Designing a minibinder for a bacterial DUF1330 domain-containing protein

A surface that mixes oily side chains with charged ones sets a binder two tasks at once. It must cover the hydrophobic groups closely, and it must offer new partners to any polar groups it takes out of water. The site on this bacterial DUF1330 domain-containing protein is such a surface, with phenylalanine, methionine and isoleucine lying among lysine, glutamate and glutamine.

Target sequence, which may be one domain of the protein: MEENHQNINKEGLAVLSTFDESTPVFMLNYLNYKEQVSSTGKTGKETYKEYMKAAFPFFQKIEAEIIFKGKPMTTIIGPSEEKLWDEVLIVKYANKNEFFKLMQFKEYPRELRASALSDSRLICCKL

Starting design, a minibinder of 77 residues: SLGLTEAEQTQLMKDLIEEFNRQAKELRKEQKAIEDAESGGNEVAPARKAEVEAKAEPNGEFFAELMALDSSEFGAN

Co-folded model of the target and the binder:
């Protein structure tokens, strides 16, 4: 498993920055939780719950909403051994600037989020 | 554990997400209205600010619990 799942992709941010100011942005979270976070002894899922609680005040400073939360069950088309994520979460942001605001909060609990996950993707989509 | 059918589990999860989004959006509007009024030089009544602030904790708990919840926990095996 590559460590780069926690790194911000600068090329991806550059693409996002080219979106029109009014275009809604859909952030697809693909999440695998750690069995245990060694520093606390808690599970990754418990830690992600703590992250969400800590993140809520910042979520309320931007225009976003939950579109989808679900558990991947099986691959219908594609390699049958392709990994399934523990969870898929889709959050809609009113536009790119609402997402950038979230990234810029100095006290946003980034390390807490990263500590919860054994693997992850954050993929930006638009309609 | 609630003994719900698969269809009932799906509907409950959808209902919970919708209710969370509704509460969060309402709270965000109230918070923004206070911020906008104060940045424009208007005073907002302390009781109004306290009312809005008191909603934040339970809404944040709902957010955290919703994201921790697995729909399979609603039904039998």
């Amino acid at each position: 498993m590559e460590e780069n799942h926690q790194n911000i992709n600068k090329e991806g941010l550059a693409v996002l920055s080219t979106f029109d100011e009014s275009t809604p942005v859909f952030m697809l979270n693909y999440l695998n939780y750690k069995e245990q976070v060694s520093s606390t002894g808690k599970t990754g899922k418990e830690t992600y719950k703590e992250y969400m609680k800590a993140a809520f005040p910042f979520f309320q400073k931007i225009e976003a909403e939950i579109i989808f939360k679900g558990k991947p069950m099986t691959t219908i088309i594609g390699p049958s051994e392709e990994k399934l994520w523990d969870e898929v979460l889709i959050v809609k942001y009113a536009n790119k600037n609402e997402f950038f605001k979230l990234m810029q909060f100095k006290e946003y609990p980034r390390e807490l989020r990263a500590s919860a996950l054994s693997d992850s993707r954050l993929i930006c989509c638009k309609l | 554990s609630l003994g719900l059918t698969e269809a009932e589990q799906t509907q409950l999860m959808k209902d919970l997400i919708e209710e969370f989004n509704r509460q969060a959006k309402e709270l965000r509007k109230e918070q923004k209205a206070i911020e906008d009024a104060e940045s424009g030089g208007n005073e907002v009544a302390p009781a109004r600010k306290a009312e809005v602030e008191a909603k934040a904790e339970p809404n944040g708990e709902f957010f955290a619990e919703l994201m921790a919840l697995d729909s399979s926990e609603f039904g039998a095996n």

Every structure and outcome here is a computed prediction, and no binding has been measured. Each round alters the best design so far, called the parent.

1. If we put tryptophan in place of Arg28, tryptophan in place of Phe63 and glutamate in place of Ala68, does the binder hold the target any differently? Yes, its predicted hold is far weaker. In the parent, Arg28 on helix 1 hydrogen-bonds to target Gln60 and nearby backbone. On helix 2, Phe63 lies against the target's hydrophobic patch, and Ala68 meets target Lys45 and Lys49. The variant has no reliable placement on the target. Crowding by larger side chains is plausible, but no single change can be blamed. The starting design remains the parent.

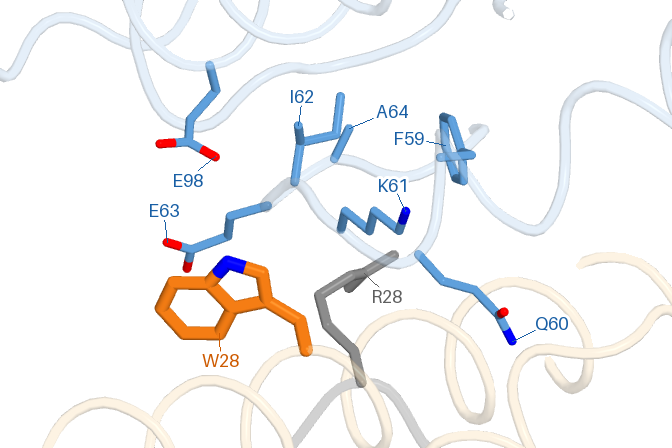
Tryptophan (orange) in place of Arg28 (gray), with target residues in blue, including Gln60, Ile62, Glu63 and Ala64. Only one of the repeated predictions is pictured each time, with dashes for its possible hydrogen bonds; some don't hold up in repeat predictions, and the text doesn't count them.

2. If asparagine in place of Gly60, isoleucine in place of Glu65 and threonine in place of Ala68 were the only differences from the parent, would binding stay the same? No, it is predicted to decrease. Along the parent's helix 2, Gly60 grazes target Phe56, Glu65 forms a salt bridge with target Lys49, and Ala68 rests against that same lysine. Isoleucine cannot supply the charge, which may contribute, but the variant's pose is uncertain and the changes cannot be separated. None is kept.

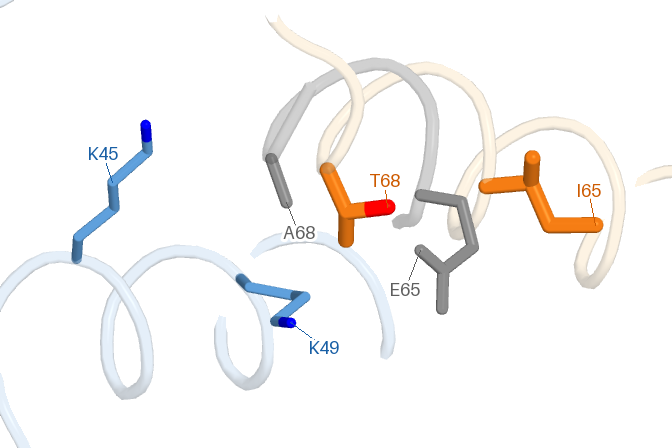
Threonine in place of Ala68 and isoleucine in place of Glu65, with target Lys45 and Lys49.

3. What does glutamine in place of Glu61 do to affinity for the target? It reduces the predicted affinity. Glu61, on helix 2, lies against target Lys53 and pairs with its charge, whereas the neutral glutamine finds no lasting partner in this design. Elsewhere, binder Leu27 shifts from target Phe56 to Gln60, and binder Asp70 gains a salt bridge to target Lys45. The gains apparently do not cover the losses, and the parent stays.

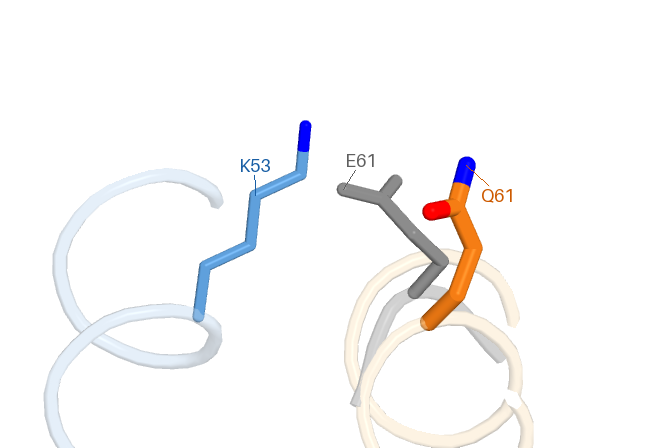
Glutamine in place of Glu61, with target Lys53.

4. What happens to binding when the binder carries lysine in place of Ala64? It is predicted to deteriorate sharply. The small alanine on helix 2 fits against target Lys49 and Lys53. A lysine would bring both bulk and a like charge into that space, which may be why no convincing complex emerges. Alanine is retained.

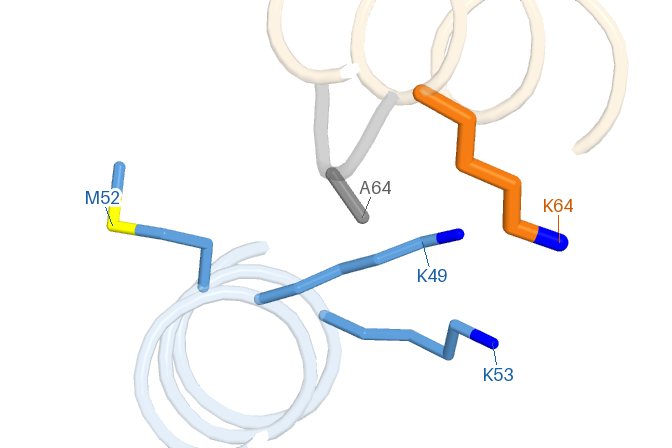
Lysine in place of Ala64, laid onto the parent's pose, with target Lys49, Met52 and Lys53.

5. How do arginine in place of Lys32, lysine in place of Asp36 and aspartate in place of Glu65 rate together? They are predicted to benefit binding. On helix 1, Lys32 has no stable contact, while the new arginine just reaches the target stretch from Gln60 to Glu63. Binder position 36 makes no lasting contact in either form. On helix 2, the shorter aspartate keeps the salt bridge to target Lys49 but no longer lies along it. These modest differences do not show which change matters, and all three pass into the new parent.

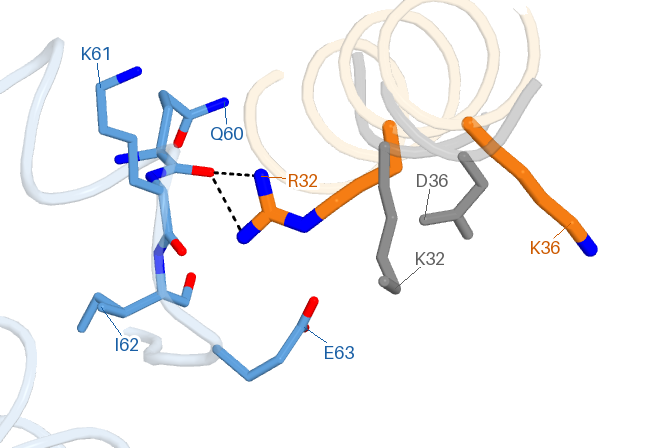
Arginine in place of Lys32 and lysine in place of Asp36, with target Gln60, Lys61, Ile62 and Glu63.

6. Does phenylalanine in place of Asn59 make the binder less effective? Yes, it is predicted to bind less well. Both side chains touch target Phe56 from helix 2. With the ring present, binder Gln31 gains a hydrogen bond to target Gln60, but binder Phe20 loses contact with target Phe59. The added bulk may disturb the packing around it, and the change is dropped.

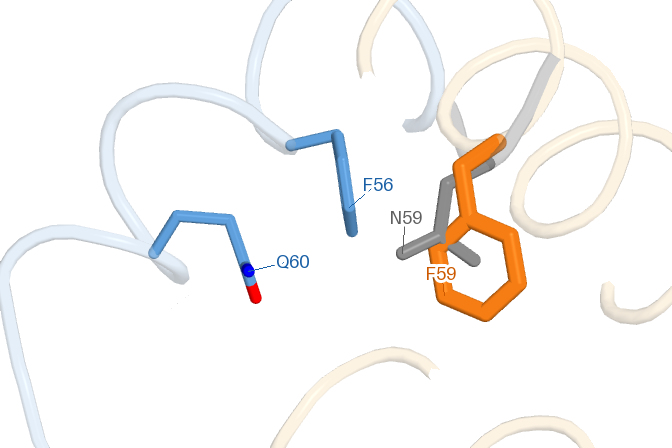
Phenylalanine in place of Asn59, with target Phe56 and Gln60.

7. With threonine in place of Phe20, does the binder grip the target any differently? Yes, the modelled grip is much weaker. From helix 1, Phe20 covers target Phe56, Phe59 and Ile66. Short, partly polar threonine probably cannot span that hydrophobic surface, and the variant finds no dependable binding position. The parent keeps its phenylalanine.

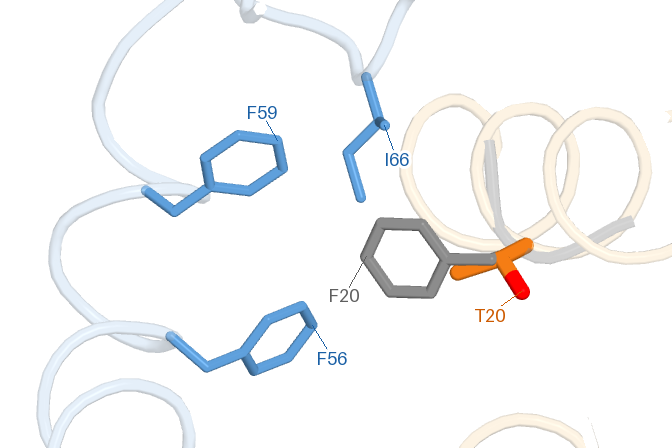
Threonine in place of Phe20, laid onto the parent's pose, with target Phe56, Phe59 and Ile66.

8. If histidine in place of Leu27 were the only difference, would binding remain the same? No, it is predicted to fall steeply. Leu27, on helix 1, gives target Phe56 a nonpolar neighbor. Histidine is flatter and more polar, so it may suit that spot poorly, although the modelled complex is too uncertain to show its contacts. Leucine stays.

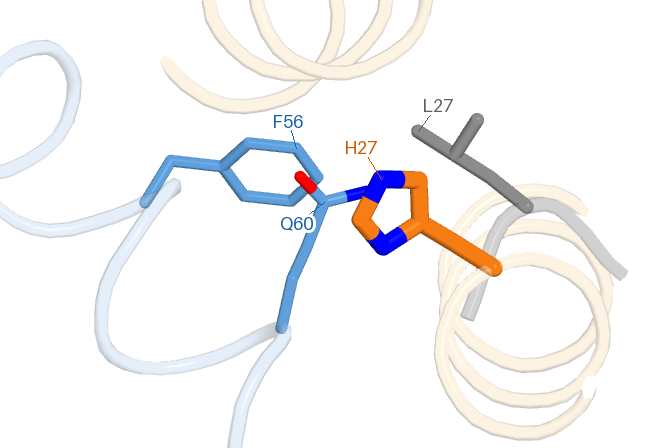
Histidine in place of Leu27, with target Phe56 and Gln60.

9. What does glutamate in place of Phe63 do to affinity? It greatly reduces the computed affinity. Phe63 reaches from helix 2 to target Met52, Phe56, Phe59 and Ile66. Burying a carboxylate among these residues would strip away its water without supplying a counter-charge, a likely reason that the variant cannot be placed with confidence. The parent is unchanged.

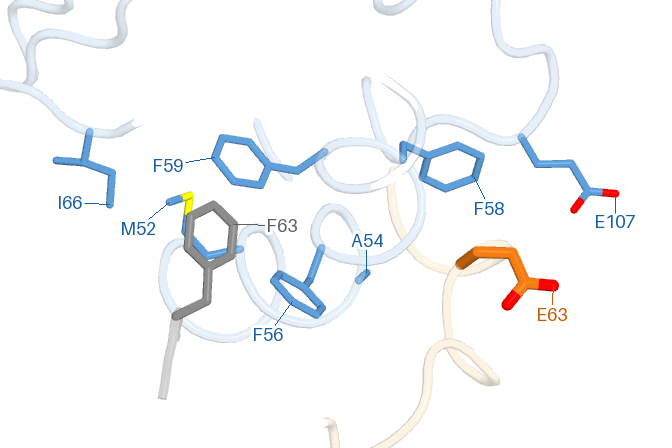
Glutamate in place of Phe63, laid onto the parent's pose, with target residues including Met52, Phe56, Phe59 and Ile66.

10. What happens to binding with asparagine in place of Ala24? It is expected to become far worse. Ala24, on helix 1, hydrogen-bonds through its backbone to target Gln60. Asparagine instead presses against target Phe56 and Gln60, and binder Arg28 also loses its hydrogen bond to that glutamine. The larger side chain seems to upset a polar arrangement for which alanine leaves room, and it is not kept.

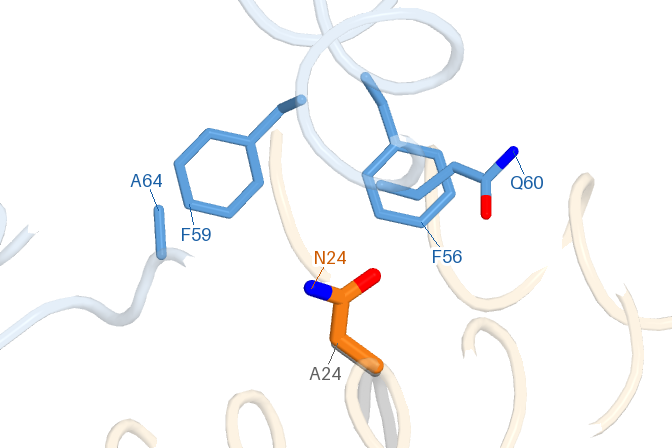
Asparagine in place of Ala24, with target Phe56, Phe59, Gln60 and Ala64.

11. How does glutamine in place of Glu61 rate as a change to the present parent? It is beneficial to predicted binding. The salt bridge and packing with target Lys53 give way to a hydrogen bond with the same lysine. In round 3 this change leaves glutamine without a partner and fares worse. The two parents differ only by the changes of round 5, so its value appears to depend on that background, though the contacts do not explain why a hydrogen bond should outdo the salt bridge. This variant becomes the parent.

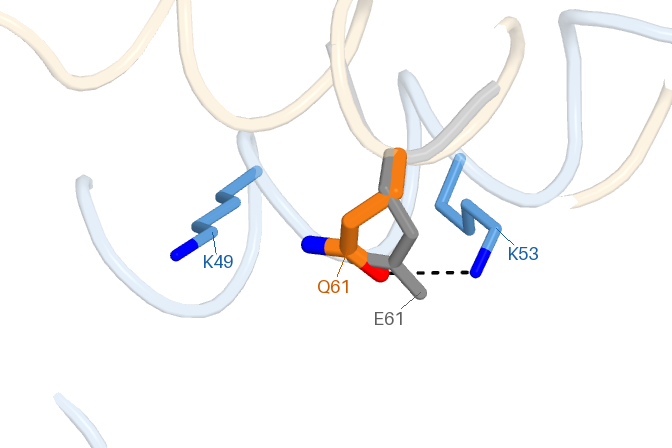
Glutamine in place of Glu61, with target Lys49 and Lys53.

12. Do threonine in place of Gln31, lysine in place of Arg32 and leucine in place of Met67 make the binder less effective? Yes, far less so in the prediction. On helix 1, threonine loses the light touch of Gln31 on target Gln60, while lysine preserves the salt bridge that Arg32 now makes with target Glu63. On helix 2, leucine meets target Met52, Lys69 and Leu89, as methionine does. Such similar contacts do not account for so large a decline or single out its cause. All three changes are discarded.

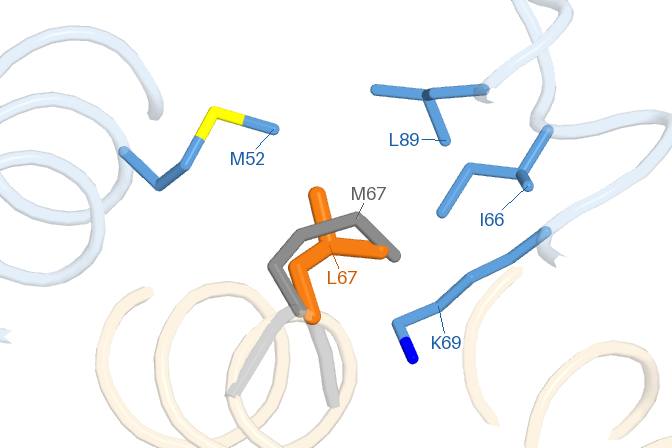
Leucine in place of Met67, with target Met52, Ile66, Lys69 and Leu89.

13. If we put serine in place of Arg28, does the binder hold on any differently? Yes, it is predicted to lose much of its hold. The arginine hydrogen-bonds to target Gln60 and to the backbone of target Ile62 and Ala64, and it forms a salt bridge with target Glu63. Serine manages only a bond to the backbone of target Gln60, and binder Arg32 loses its own bridge to Glu63. Arginine's reach and broad, charged tip probably hold this network together, and it stays.

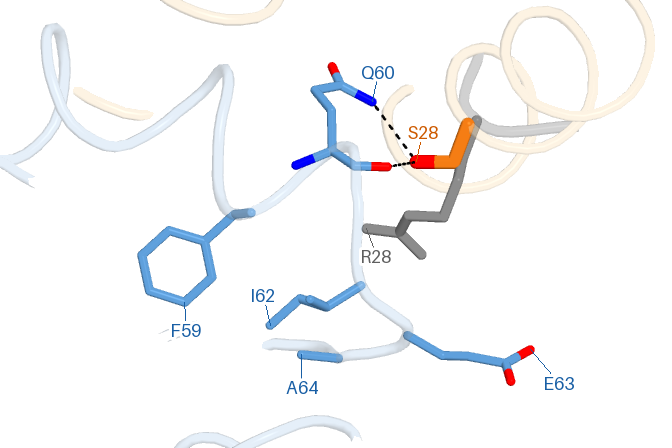
Serine in place of Arg28, with target Phe59, Gln60, Ile62, Glu63 and Ala64.

14. Would binding remain the same if arginine in place of Ile17 were the only difference? No, it is predicted to decrease. Ile17, on helix 1, rests against target Ile66. Arginine keeps that contact and adds packing and a backbone hydrogen bond with target Ile67, so the contacts alone do not explain the result. Confining a flexible, charged side chain beside nonpolar ones may cost more than it earns. Isoleucine is retained.

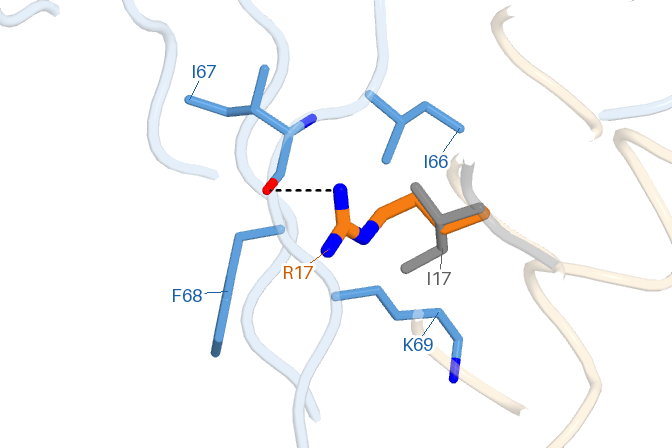
Arginine in place of Ile17, with target Ile66, Ile67, Phe68 and Lys69.

15. What does serine in place of Asn21 do to affinity? It lowers the predicted affinity by a wide margin. Asn21, on helix 1, lies against target Glu65 and hydrogen-bonds to the strand backbone at target Ile66. Serine is also polar but may be too short to make that bond, and the variant has no trustworthy pose. The parent stands.

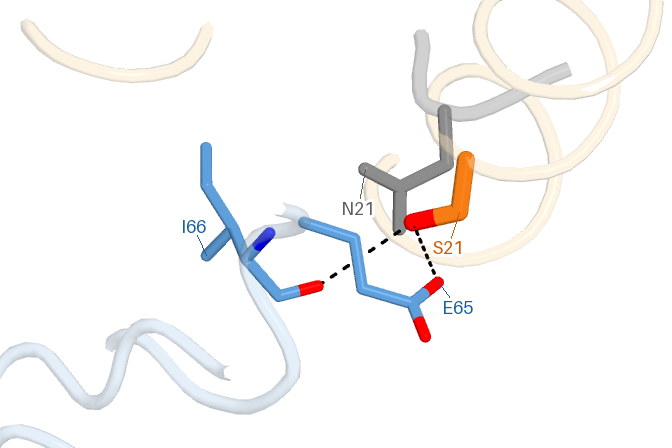
Serine in place of Asn21, with target Glu65 and Ile66.

16. What happens when the binder carries glutamine in place of Leu66? Predicted binding deteriorates badly. Leu66, on helix 2, only brushes target Ile66 and Lys69, so its direct contacts hardly explain why the variant lacks a well-defined complex. The leucine may support the binder's own helix packing, a job for which polar glutamine is less suited. The change is not carried forward.

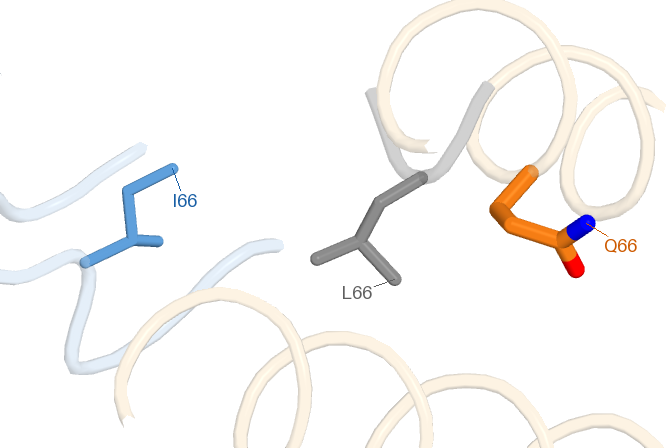
Glutamine in place of binder Leu66, with target Ile66.

17. How does tryptophan in place of Asn21 rate as a change? It is predicted to be very harmful to binding. The bulky ring replaces the amide that bonds to the backbone of target Ile66, and no reliable arrangement with the target results. Since the smaller serine also fares badly, this position probably depends on asparagine's particular length and bonding geometry. Asparagine stays.

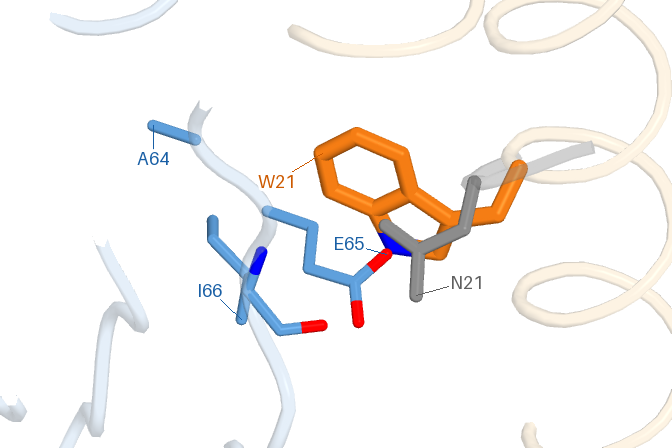
Tryptophan in place of Asn21, with target Ala64, Glu65 and Ile66.

18. Does tryptophan in place of Phe63, on its own, make the binder less effective? Yes, it is predicted to bind far less well. Tryptophan touches the same target residues as phenylalanine, namely Met52, Phe56, Phe59 and Ile66, and adds a hydrogen bond to the Met52 backbone. Binder Lys25 loses contact with target Glu65, but little in the contacts explains so large a fall. The bigger ring may strain a close fit. Phenylalanine is kept.

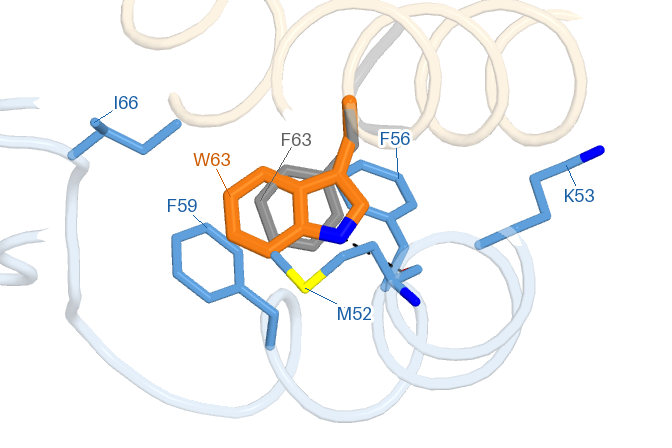
Tryptophan in place of Phe63, with target Met52, Lys53, Phe56, Phe59 and Ile66.

19. If we put valine in place of Asn59, does the binder hold the target any differently? Yes, it is predicted to hold on better. Valine touches target Phe56 just as asparagine does, and binder Lys25 loses contact with target Glu65, so no new contact accounts for the gain. A compact nonpolar side chain may suit the target's ring without the disturbance that phenylalanine seems to cause in round 6. The change is carried forward.

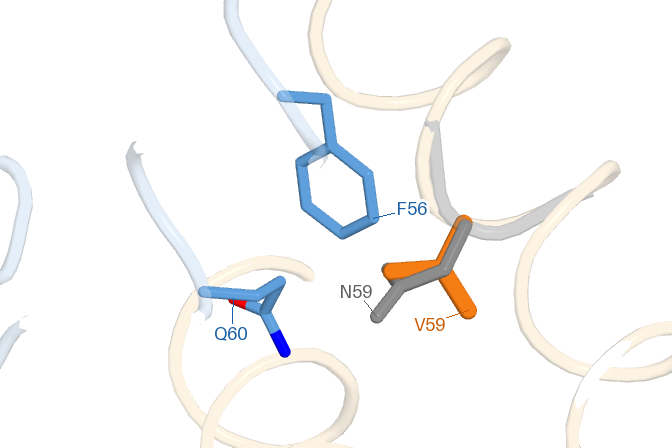
Valine in place of Asn59, with target Phe56 and Gln60.

The design from round 19 is the best overall. It is predicted to be far better than the start, and its interface is modelled with confidence. It carries arginine in place of Lys32, lysine in place of Asp36, valine in place of Asn59, glutamine in place of Glu61 and aspartate in place of Glu65.

Final sequence: SLGLTEAEQTQLMKDLIEEFNRQAKELRKEQRAIEKAESGGNEVAPARKAEVEAKAEPVGQFFADLMALDSSEFGAN

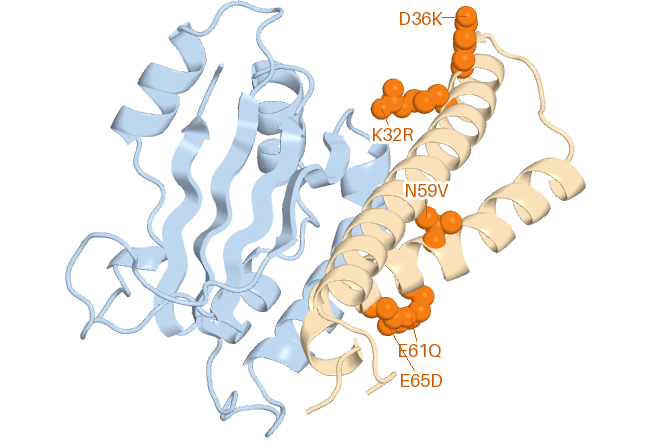
The whole final complex, with the target in pale blue, the binder in pale orange and the side chains that differ from the start as orange spheres.

Against this target, the predictions favor a closely fitted hydrophobic center. Binder Phe20 and Phe63 cover the patch around target Phe56, Phe59 and Ile66, flanked by binder Ile17, Leu27, Val59 and Met67, with Leu66 perhaps in a supporting role. Size appears to matter along with oiliness, since phenylalanine is preferred to tryptophan at binder position 63, and valine to phenylalanine at 59.

Around that center, they favor polar side chains with suitable reach: binder Asn21 for the strand backbone at target Ile66, and binder Arg28 for target Gln60 and the loop that follows. In the final model, binder Arg32 also pairs with target Glu63, while binder Glu57, Asp65 and Asp70 meet target Lys53, Lys49 and Lys45 respectively, although no round isolates the worth of these pairs. At binder position 61, glutamine is favored only in the background where it keeps a bond to target Lys53.

The predictions argue against putting polar or charged residues at the binder's established hydrophobic positions, and against replacing its Asn21 or shortening its Arg28. They also favor keeping binder Ala24 and Ala64 small, with no added bulk beside target Gln60 and no long, positive side chain between target Lys49 and Lys53.